# A helical minibinder against PDS5 B-B

A phenylalanine on one of the target's helices stands out at this site, with leucine, isoleucine and phenylalanine side chains from the binder gathered around it. The target is sister chromatid cohesion protein PDS5 B-B from Pancrustacea, possibly a single domain of it, and the binder is a 91-residue minibinder. All complexes here are modeled, and the binding outcomes drawn from them are predictions, not measurements.

Target sequence: MGRGDNLTILYPPGCREVTEDVGPDELIRRLKTLAHTLQSMGQDDGAYQEYIPLAMHIADDFFLSYASRDVQLLIACCIADVLRVYAPEAPYKDPPQVKTIFMFLIKQLGGLKDPKDRH

Starting binder sequence: MSSKAIVYIKLRIILRILAILIWLLELFDKLGIPIDPDELEELEEILDEIEESLEEDEDDEDEEIKEAREEVKEAIKELREAARAFRRRNR

Folding the sequences together gives this model.
């Protein structure tokens, strides 16, 4: 097994690339599609190893600290579905990273606590 | 644009996050990752606020929203128990 550099981020069919070069309105549109696609994925589909680079990418500090609450919430949805799909394993194994994700998700709950608030 | 659709979507997102937080606590145990008591207290405070909000929205709601609200209430109970069990095991 060589180093196997999977530097190219593979996206599921129908999903467009999400990067820092994408403007916020288009980013929201692309993240909605990605979140919907991830939500439809089942745990029994053992072929999701190719999406580990995507899982790591969407948990990057750029997205977790994005200035838009809508973007952060969509990122949280994507991460939640990634964690669901990979359970009982986790693509995120670095202890500080896992704690950051935990606290990030709690923060998103805080933003959702008022059902009448926009989100 | 419907306010009921927005409420339903929010409840479904809350459910997904709650389920993942429960699973993350199990992952923390497996990996030996400590959680600061203040962090767990912050979670408990947010859960209290969500639970209180759910009590305020029980009027004549669609059956789908009622069901989602009950699922959220159940998930909150499960997460509280998981968090308290985690605290006991790691204290």
């Amino acid at each position: 097994m060589g180093r196997g550099d999977n530097l190219t981020i593979l996206y599921p069919p129908g999903c467009r690339e999400v990067t820092e070069d994408v403007g916020p309105d288009e980013l929201i549109r692309r993240l909605k599609t990605l979140a919907h696609t991830l939500q439809s994925m089942g745990q029994d589909d053992g072929a999701y190893q190719e999406y580990i680079p995507l899982a790591m990418h969407i948990a990057d500090d750029f997205f977790l600290s994005y200035a838009s609450r809508d973007v952060q919430l969509l990122i949280a949805c994507c991460i939640a579905d990634v964690l669901r799909v990979y359970a009982p394993e986790a693509p995120y194994k670095d202890p500080p990273q896992v704690k950051t994700i935990f606290m990030f998700l709690i923060k998103q709950l805080g933003g959702l606590k008022d059902p009448k608030d926009r989100h | 644009m419907s306010s009921k659709a927005i409420v339903y979507i929010k409840l479904r997102i809350i459910l997904r996050i709650l389920a993942i937080l429960i699973w993350l606590l199990e992952l923390f145990d497996k990996l030996g990752i400590p959680i600061d008591p203040d962090e767990l207290e912050e979670l408990e405070e947010i859960l209290d606020e969500i639970e209180e909000s759910l009590e305020e929205d029980e009027d004549d709601e669609d059956e789908e929203i009622k069901e989602a609200r009950e699922e959220v209430k159940e998930a909150i109970k499960e997460l509280r128990e998981a968090a308290r069990a985690f605290r006991r095991r790691n204290r």

The binder meets the target through helix 1, helix 2 and the loop between them. Each design makes one or more replacements in the incumbent, the best binder so far.

## Helix 2 and the polar flanks

After the replacement of isoleucine 46 with valine in helix 2, the predicted affinity for the target is about the same. Valine is one carbon smaller but still reaches target Ile106, Leu109 and Gly110, so this patch appears to accept either branched hydrophobic side chain. The starting binder remains the incumbent.

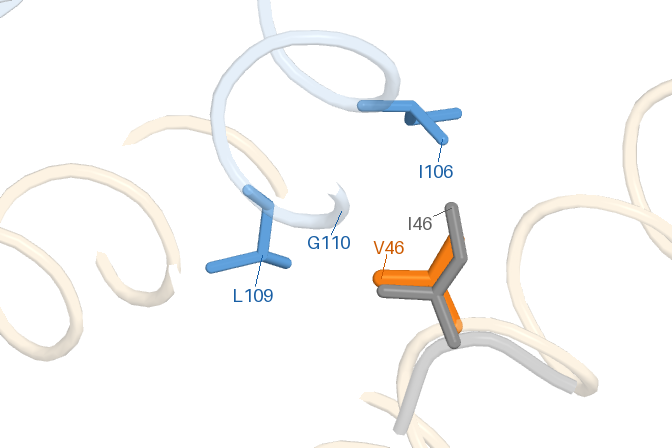
Isoleucine 46 to valine, with the old side chain in gray, the new one in orange and target Ile106, Leu109 and Gly110 in blue. In every panel, a dashed line is a polar contact in that particular model; a bond that most other predictions lack is treated as absent in the text.

Following the change of arginine 16 to histidine in helix 1, the modeled complex is about equally stable. Arginine lies against target Gln39 and Cys77 and forms a salt bridge with Asp81. Histidine instead touches target Ala80 and hydrogen-bonds to Asp81, which may offset the loss. It is not kept.

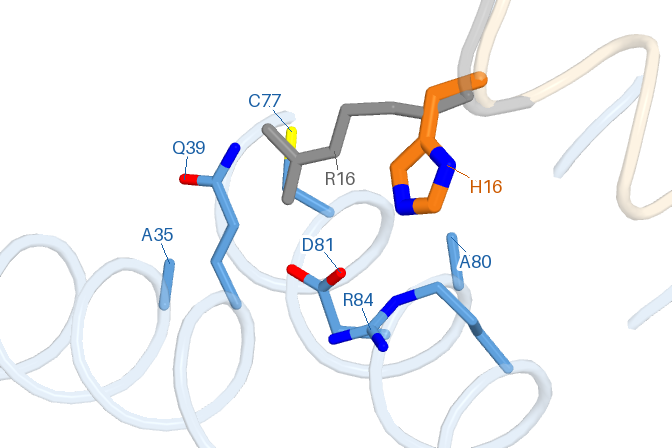
Arginine 16 to histidine, beside target Gln39, Cys77, Ala80 and Asp81.

Design 3, glutamate 39 to alanine in helix 2: predicted binding deteriorates versus the incumbent. Alanine still touches target Met103 but cannot form the salt bridge to Lys99. Binder Ile20 also loses target Arg84, and binder Leu21 loses target Leu105 and Leu109, so the cost may reflect looser packing as well as the missing polar group. Glutamate stays.

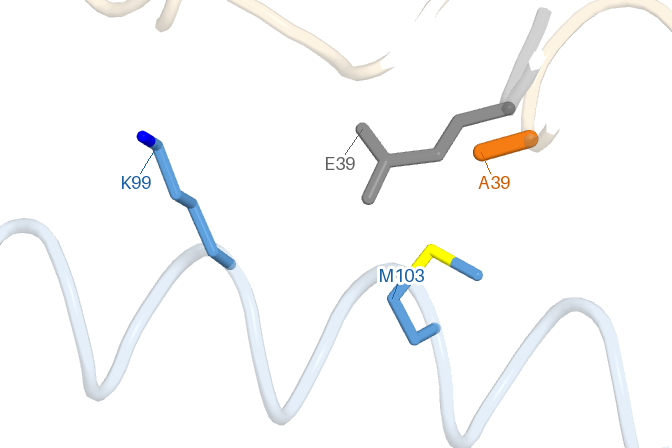
Glutamate 39 to alanine, with target Lys99 and Met103.

After valine 7 to phenylalanine in helix 1, with glutamate 39 to glutamine and leucine 43 to valine in helix 2, the computed affinity is essentially unchanged. Neither residue at position 7 makes steady target contact. Binder Val43 keeps target Ile106 and adds Phe102, while binder Gln39 keeps target Met103 without the Lys99 salt bridge. That bridge seems dispensable, at least in this combination. The incumbent stands.

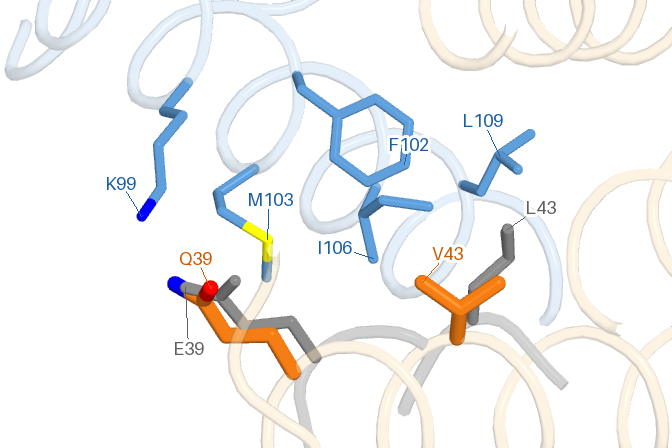
Leucine 43 to valine and glutamate 39 to glutamine, near target Lys99, Phe102, Met103 and Ile106.

Following aspartate 57 to serine in helix 2, the complex is predicted to be about as stable as before. Neither side chain engages the target steadily, which probably explains why removing the charge matters little. Serine is not carried forward.

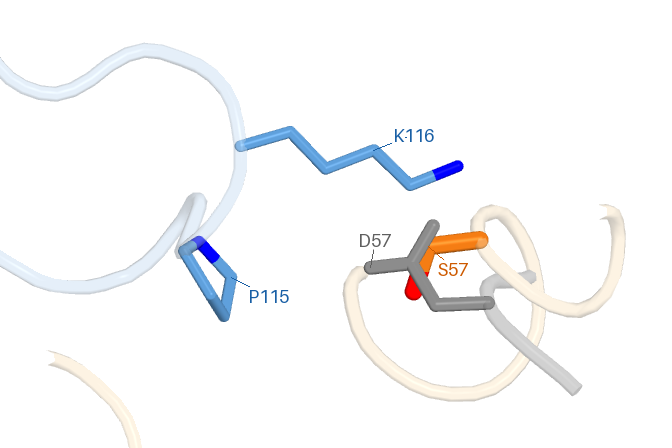
Aspartate 57 to serine, shown with target Pro115 and Lys116.

Design 6, arginine 16 to lysine in helix 1: predicted binding improves over the incumbent. Lysine preserves the salt bridge to target Asp81, rests against Ala80 and Asp81, and turns the contact with Gln39 into a hydrogen bond. Its compact charged tip may suit both polar partners at once, whereas arginine and histidine bond only to the aspartate. This design becomes the incumbent.

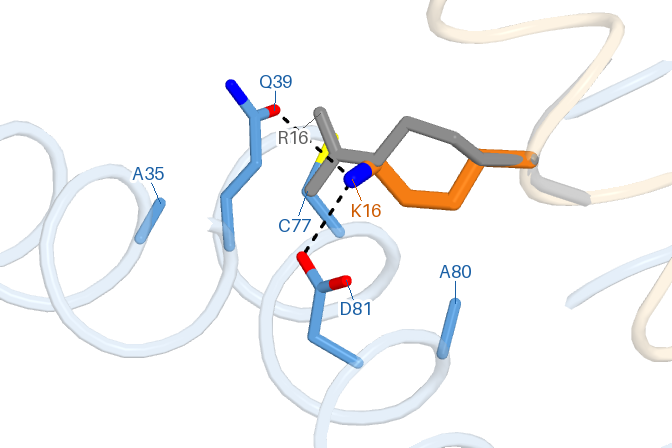
Arginine 16 to lysine, among target Gln39, Cys77, Ala80 and Asp81.

## Around target Lys113 and Phe102

After leucine 31 to lysine in helix 1, with glutamate 49 to methionine and isoleucine 50 to lysine in helix 2, the expected affinity is about the same. Position 31 only grazes the target, before and after. Binder Met49 gives up the salt bridge to target Lys113, while binder Lys50 hydrogen-bonds to the backbone of target Leu109 and Leu112. Gains and losses may cancel, and none of the replacements is kept.

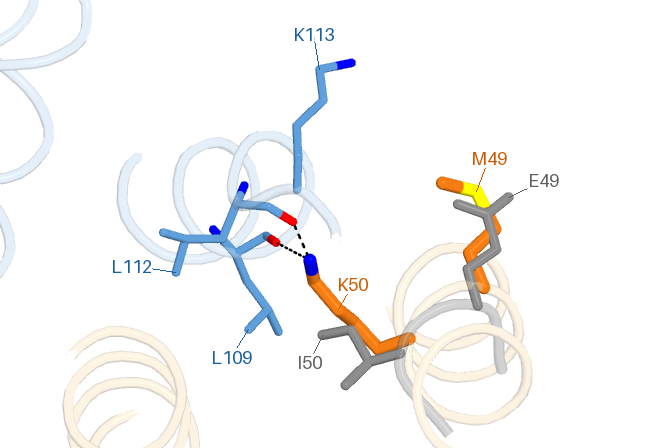
Isoleucine 50 to lysine and glutamate 49 to methionine, with target Leu109, Leu112 and Lys113.

Following glutamate 49 to methionine alone, the modeled complex is about equally stable. Methionine lies along target Lys113 without pairing with its charge, which suggests that this salt bridge contributes little net stability. The incumbent is unchanged.

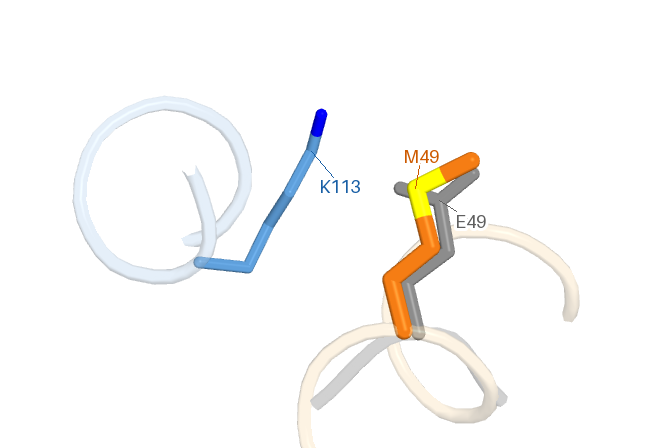
Glutamate 49 to methionine, next to target Lys113.

Design 9, leucine 24 to proline in helix 1: computed binding deteriorates versus the incumbent. Leucine spans target Leu83 and Phe102, but proline reaches only Phe102. Binder Ile14 also loses target Leu109, and binder Trp23 loses target Glu89. Proline lacks the amide hydrogen that helical hydrogen bonding needs, so a distorted helix could explain these scattered losses. Leucine is retained.

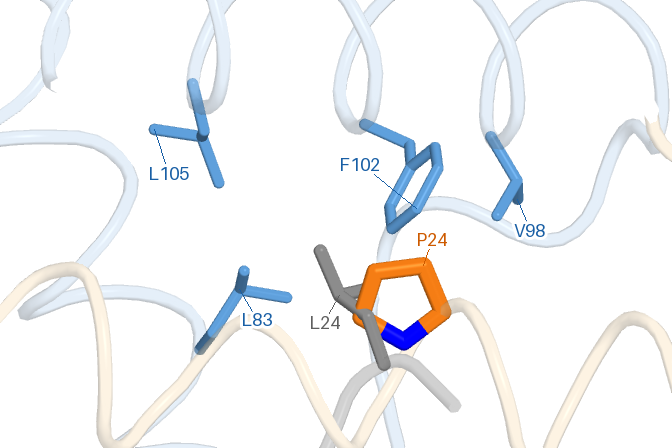
Leucine 24 to proline, with target Leu83, Val98, Phe102 and Leu105.

After glutamate 49 to aspartate, the predicted affinity stays level. The shorter acid maintains both the contact and the salt bridge with target Lys113. Together with the methionine result, this points to a tolerant position on helix 2. Aspartate is not adopted.

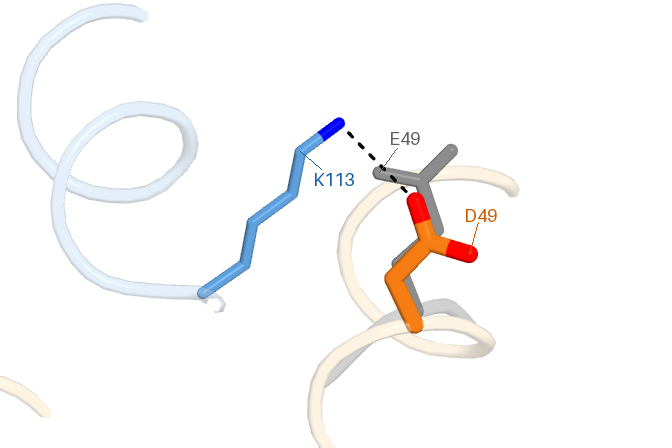
Glutamate 49 to aspartate, beside target Lys113.

## The binding face of helix 1

Following isoleucine 14 to methionine, isoleucine 17 to leucine and isoleucine 20 to threonine, all in helix 1, the modeled complex is more stable. Binder Met14 keeps target Leu109 and Leu112. Binder Leu17 holds target Leu109 and exchanges Leu105 for Ala76 and Gln108, while binder Thr20 holds target Ala80 and Leu83 and exchanges Arg84 for Leu105.

Farther along, binder Lys30 gains a hydrogen bond to the backbone of target Pro88, and binder Trp23 loses target Glu89 and Ala90. The reshaped face may seat the helix better, although no single replacement can be credited. All three join Lys16 in the new incumbent.

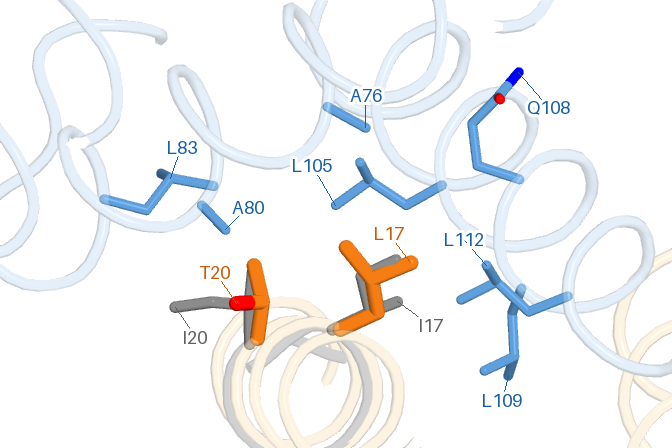
Isoleucine 17 to leucine and isoleucine 20 to threonine, with target Ala76, Ala80, Leu83, Leu105, Gln108 and Leu109.

Design 12, leucine 31 to arginine at the end of helix 1: predicted binding holds steady versus the incumbent. Leucine leans on target Lys93. Arginine hydrogen-bonds to the backbone of target Tyr92 but brings a positive charge near Lys93, and the bond from binder Lys30 to target Pro88 disappears. These effects plausibly balance, and leucine stays.

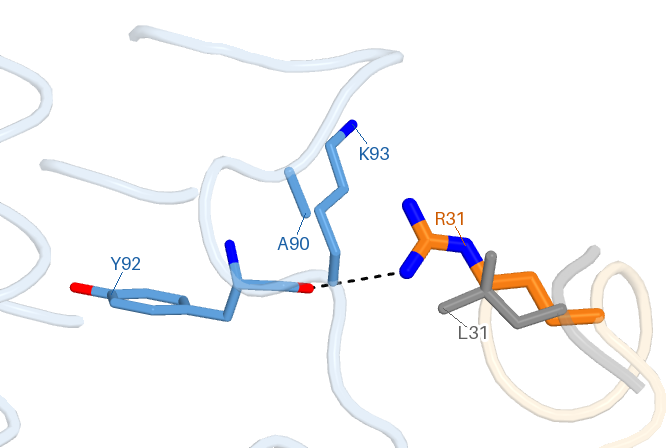
Leucine 31 to arginine, near target Ala90, Tyr92 and Lys93.

After isoleucine 13 to methionine and lysine 16 to tyrosine in helix 1, with isoleucine 46 to aspartate in helix 2, the computed affinity is lower. Binder Met13 loses target Cys77. Binder Tyr16 hydrogen-bonds to target Asp81 but forfeits the salt bridge and the bond to Gln39. Binder Asp46 only brushes target Ile106, putting a charge where isoleucine covers a nonpolar patch. Any of these could contribute, and the design is set aside.

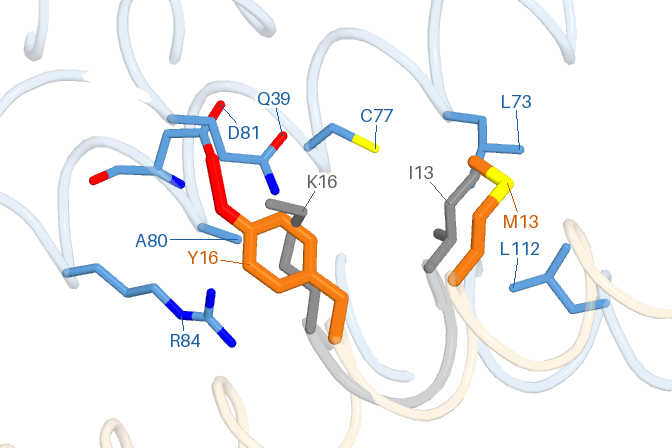
Lysine 16 to tyrosine and isoleucine 13 to methionine, with target Gln39, Leu73, Cys77, Asp81 and Leu112.

## The loops bordering the site

Following isoleucine 13 to glutamine and tryptophan 23 to phenylalanine in helix 1, with serine 53 to asparagine in helix 2, the predicted stability of the complex is about the same. Binder Phe23 meets target Leu83, Ala87 and Pro88 as tryptophan does, so a smaller ring may suffice. Binder Gln13 loses target Leu112, while binder Asn53 hydrogen-bonds to the backbone of target Lys113 and touches Asp114. Nothing is carried forward.

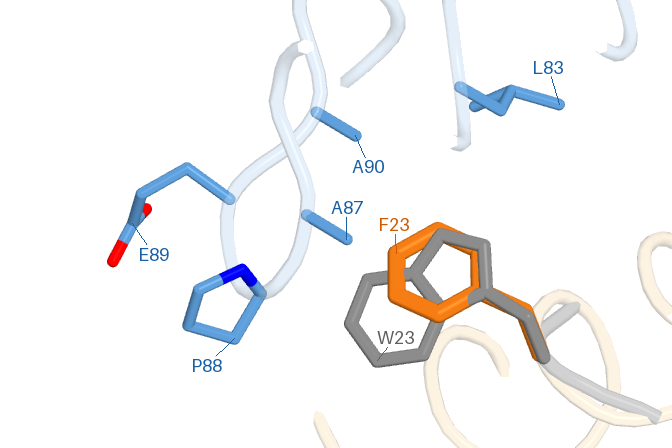
Tryptophan 23 to phenylalanine, beside target Leu83, Ala87 and Pro88.

Design 15, serine 53 to asparagine alone: modeled binding holds steady versus the incumbent. Serine scarcely reaches target Lys113, whereas asparagine bonds to its backbone and contacts Asp114. Binder Val7 also gains target Pro115 and Lys116. The contacts do not explain why no benefit follows, and serine remains.

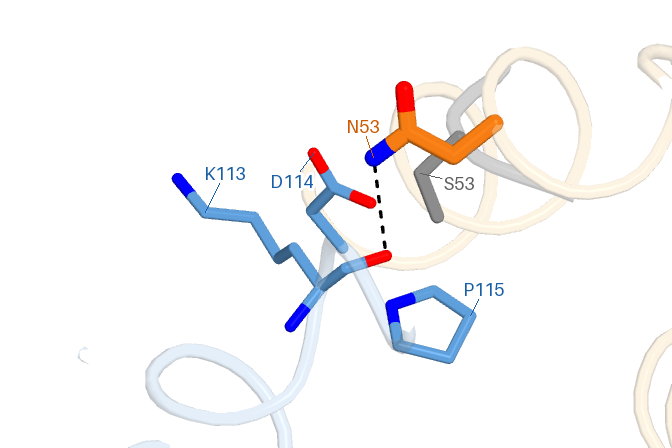
Serine 53 to asparagine, with target Lys113, Asp114 and Pro115.

After proline 34 to isoleucine in the binder's loop, with glutamate 39 to aspartate and serine 53 to asparagine in helix 2, the expected affinity is about the same. Binder Asp39 keeps target Met103 but loses the salt bridge to Lys99, which now hydrogen-bonds to the backbone of binder Ile34. Binder Asn53 again bonds to the backbone of target Lys113. The new bonds may compensate for the lost bridge, and the incumbent stands.

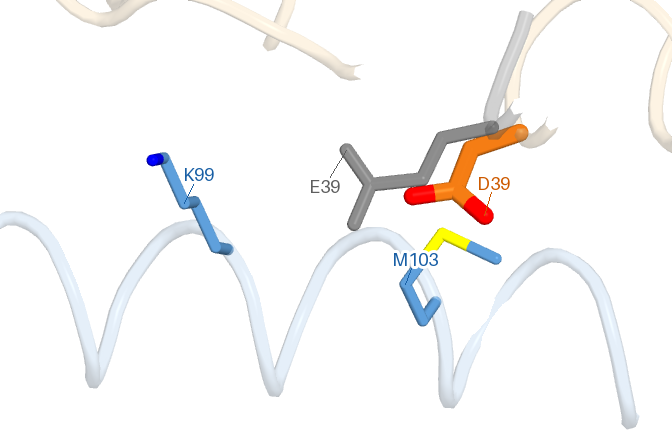
Glutamate 39 to aspartate, next to target Lys99 and Met103.

## The whole interface

The best binder overall is design 11, which is predicted to bind better than the start and has a confidently modeled interface. It carries isoleucine 14 to methionine, arginine 16 to lysine, isoleucine 17 to leucine and isoleucine 20 to threonine.

Final binder sequence: MSSKAIVYIKLRIMLKLLATLIWLLELFDKLGIPIDPDELEELEEILDEIEESLEEDEDDEDEEIKEAREEVKEAIKELREAARAFRRRNR

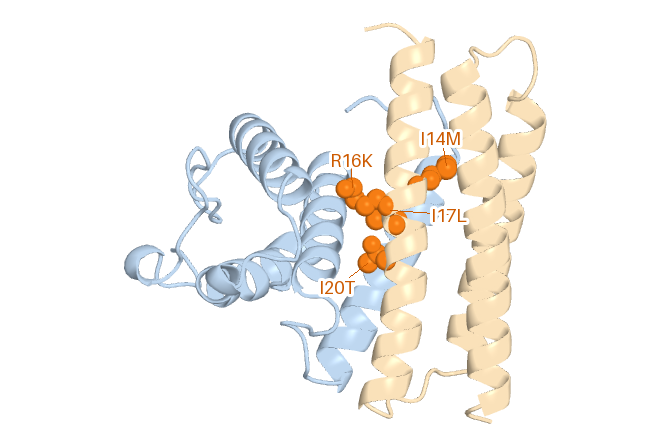
The final complex, with the target in pale blue, the binder in pale orange and side chains that differ from the start as orange spheres.

The predictions favor an unbroken helix 1 with a largely hydrophobic face. Binder Leu21, Leu24, Leu25 and Phe28, with Ile35 from the loop, surround target Phe102, and an aromatic ring at binder position 23 covers target Leu83, Ala87 and Pro88. Binder Met14, Leu17 and Thr20 are favored as a set over three isoleucines. At position 16, lysine is the preferred residue among those tried, linking target Gln39 and Asp81.

On helix 2, the models favor isoleucine or valine at position 46, against target Ile106 and Leu109. Position 39 suits glutamate, with glutamine or aspartate tolerated alongside other replacements. Positions 49, 53 and 57 accept the changes tried, and extra hydrogen bonds at the rim bring no evident predicted gain. The predictions argue against proline at 24, alanine at 39, and the combination of methionine at 13, tyrosine at 16 and aspartate at 46.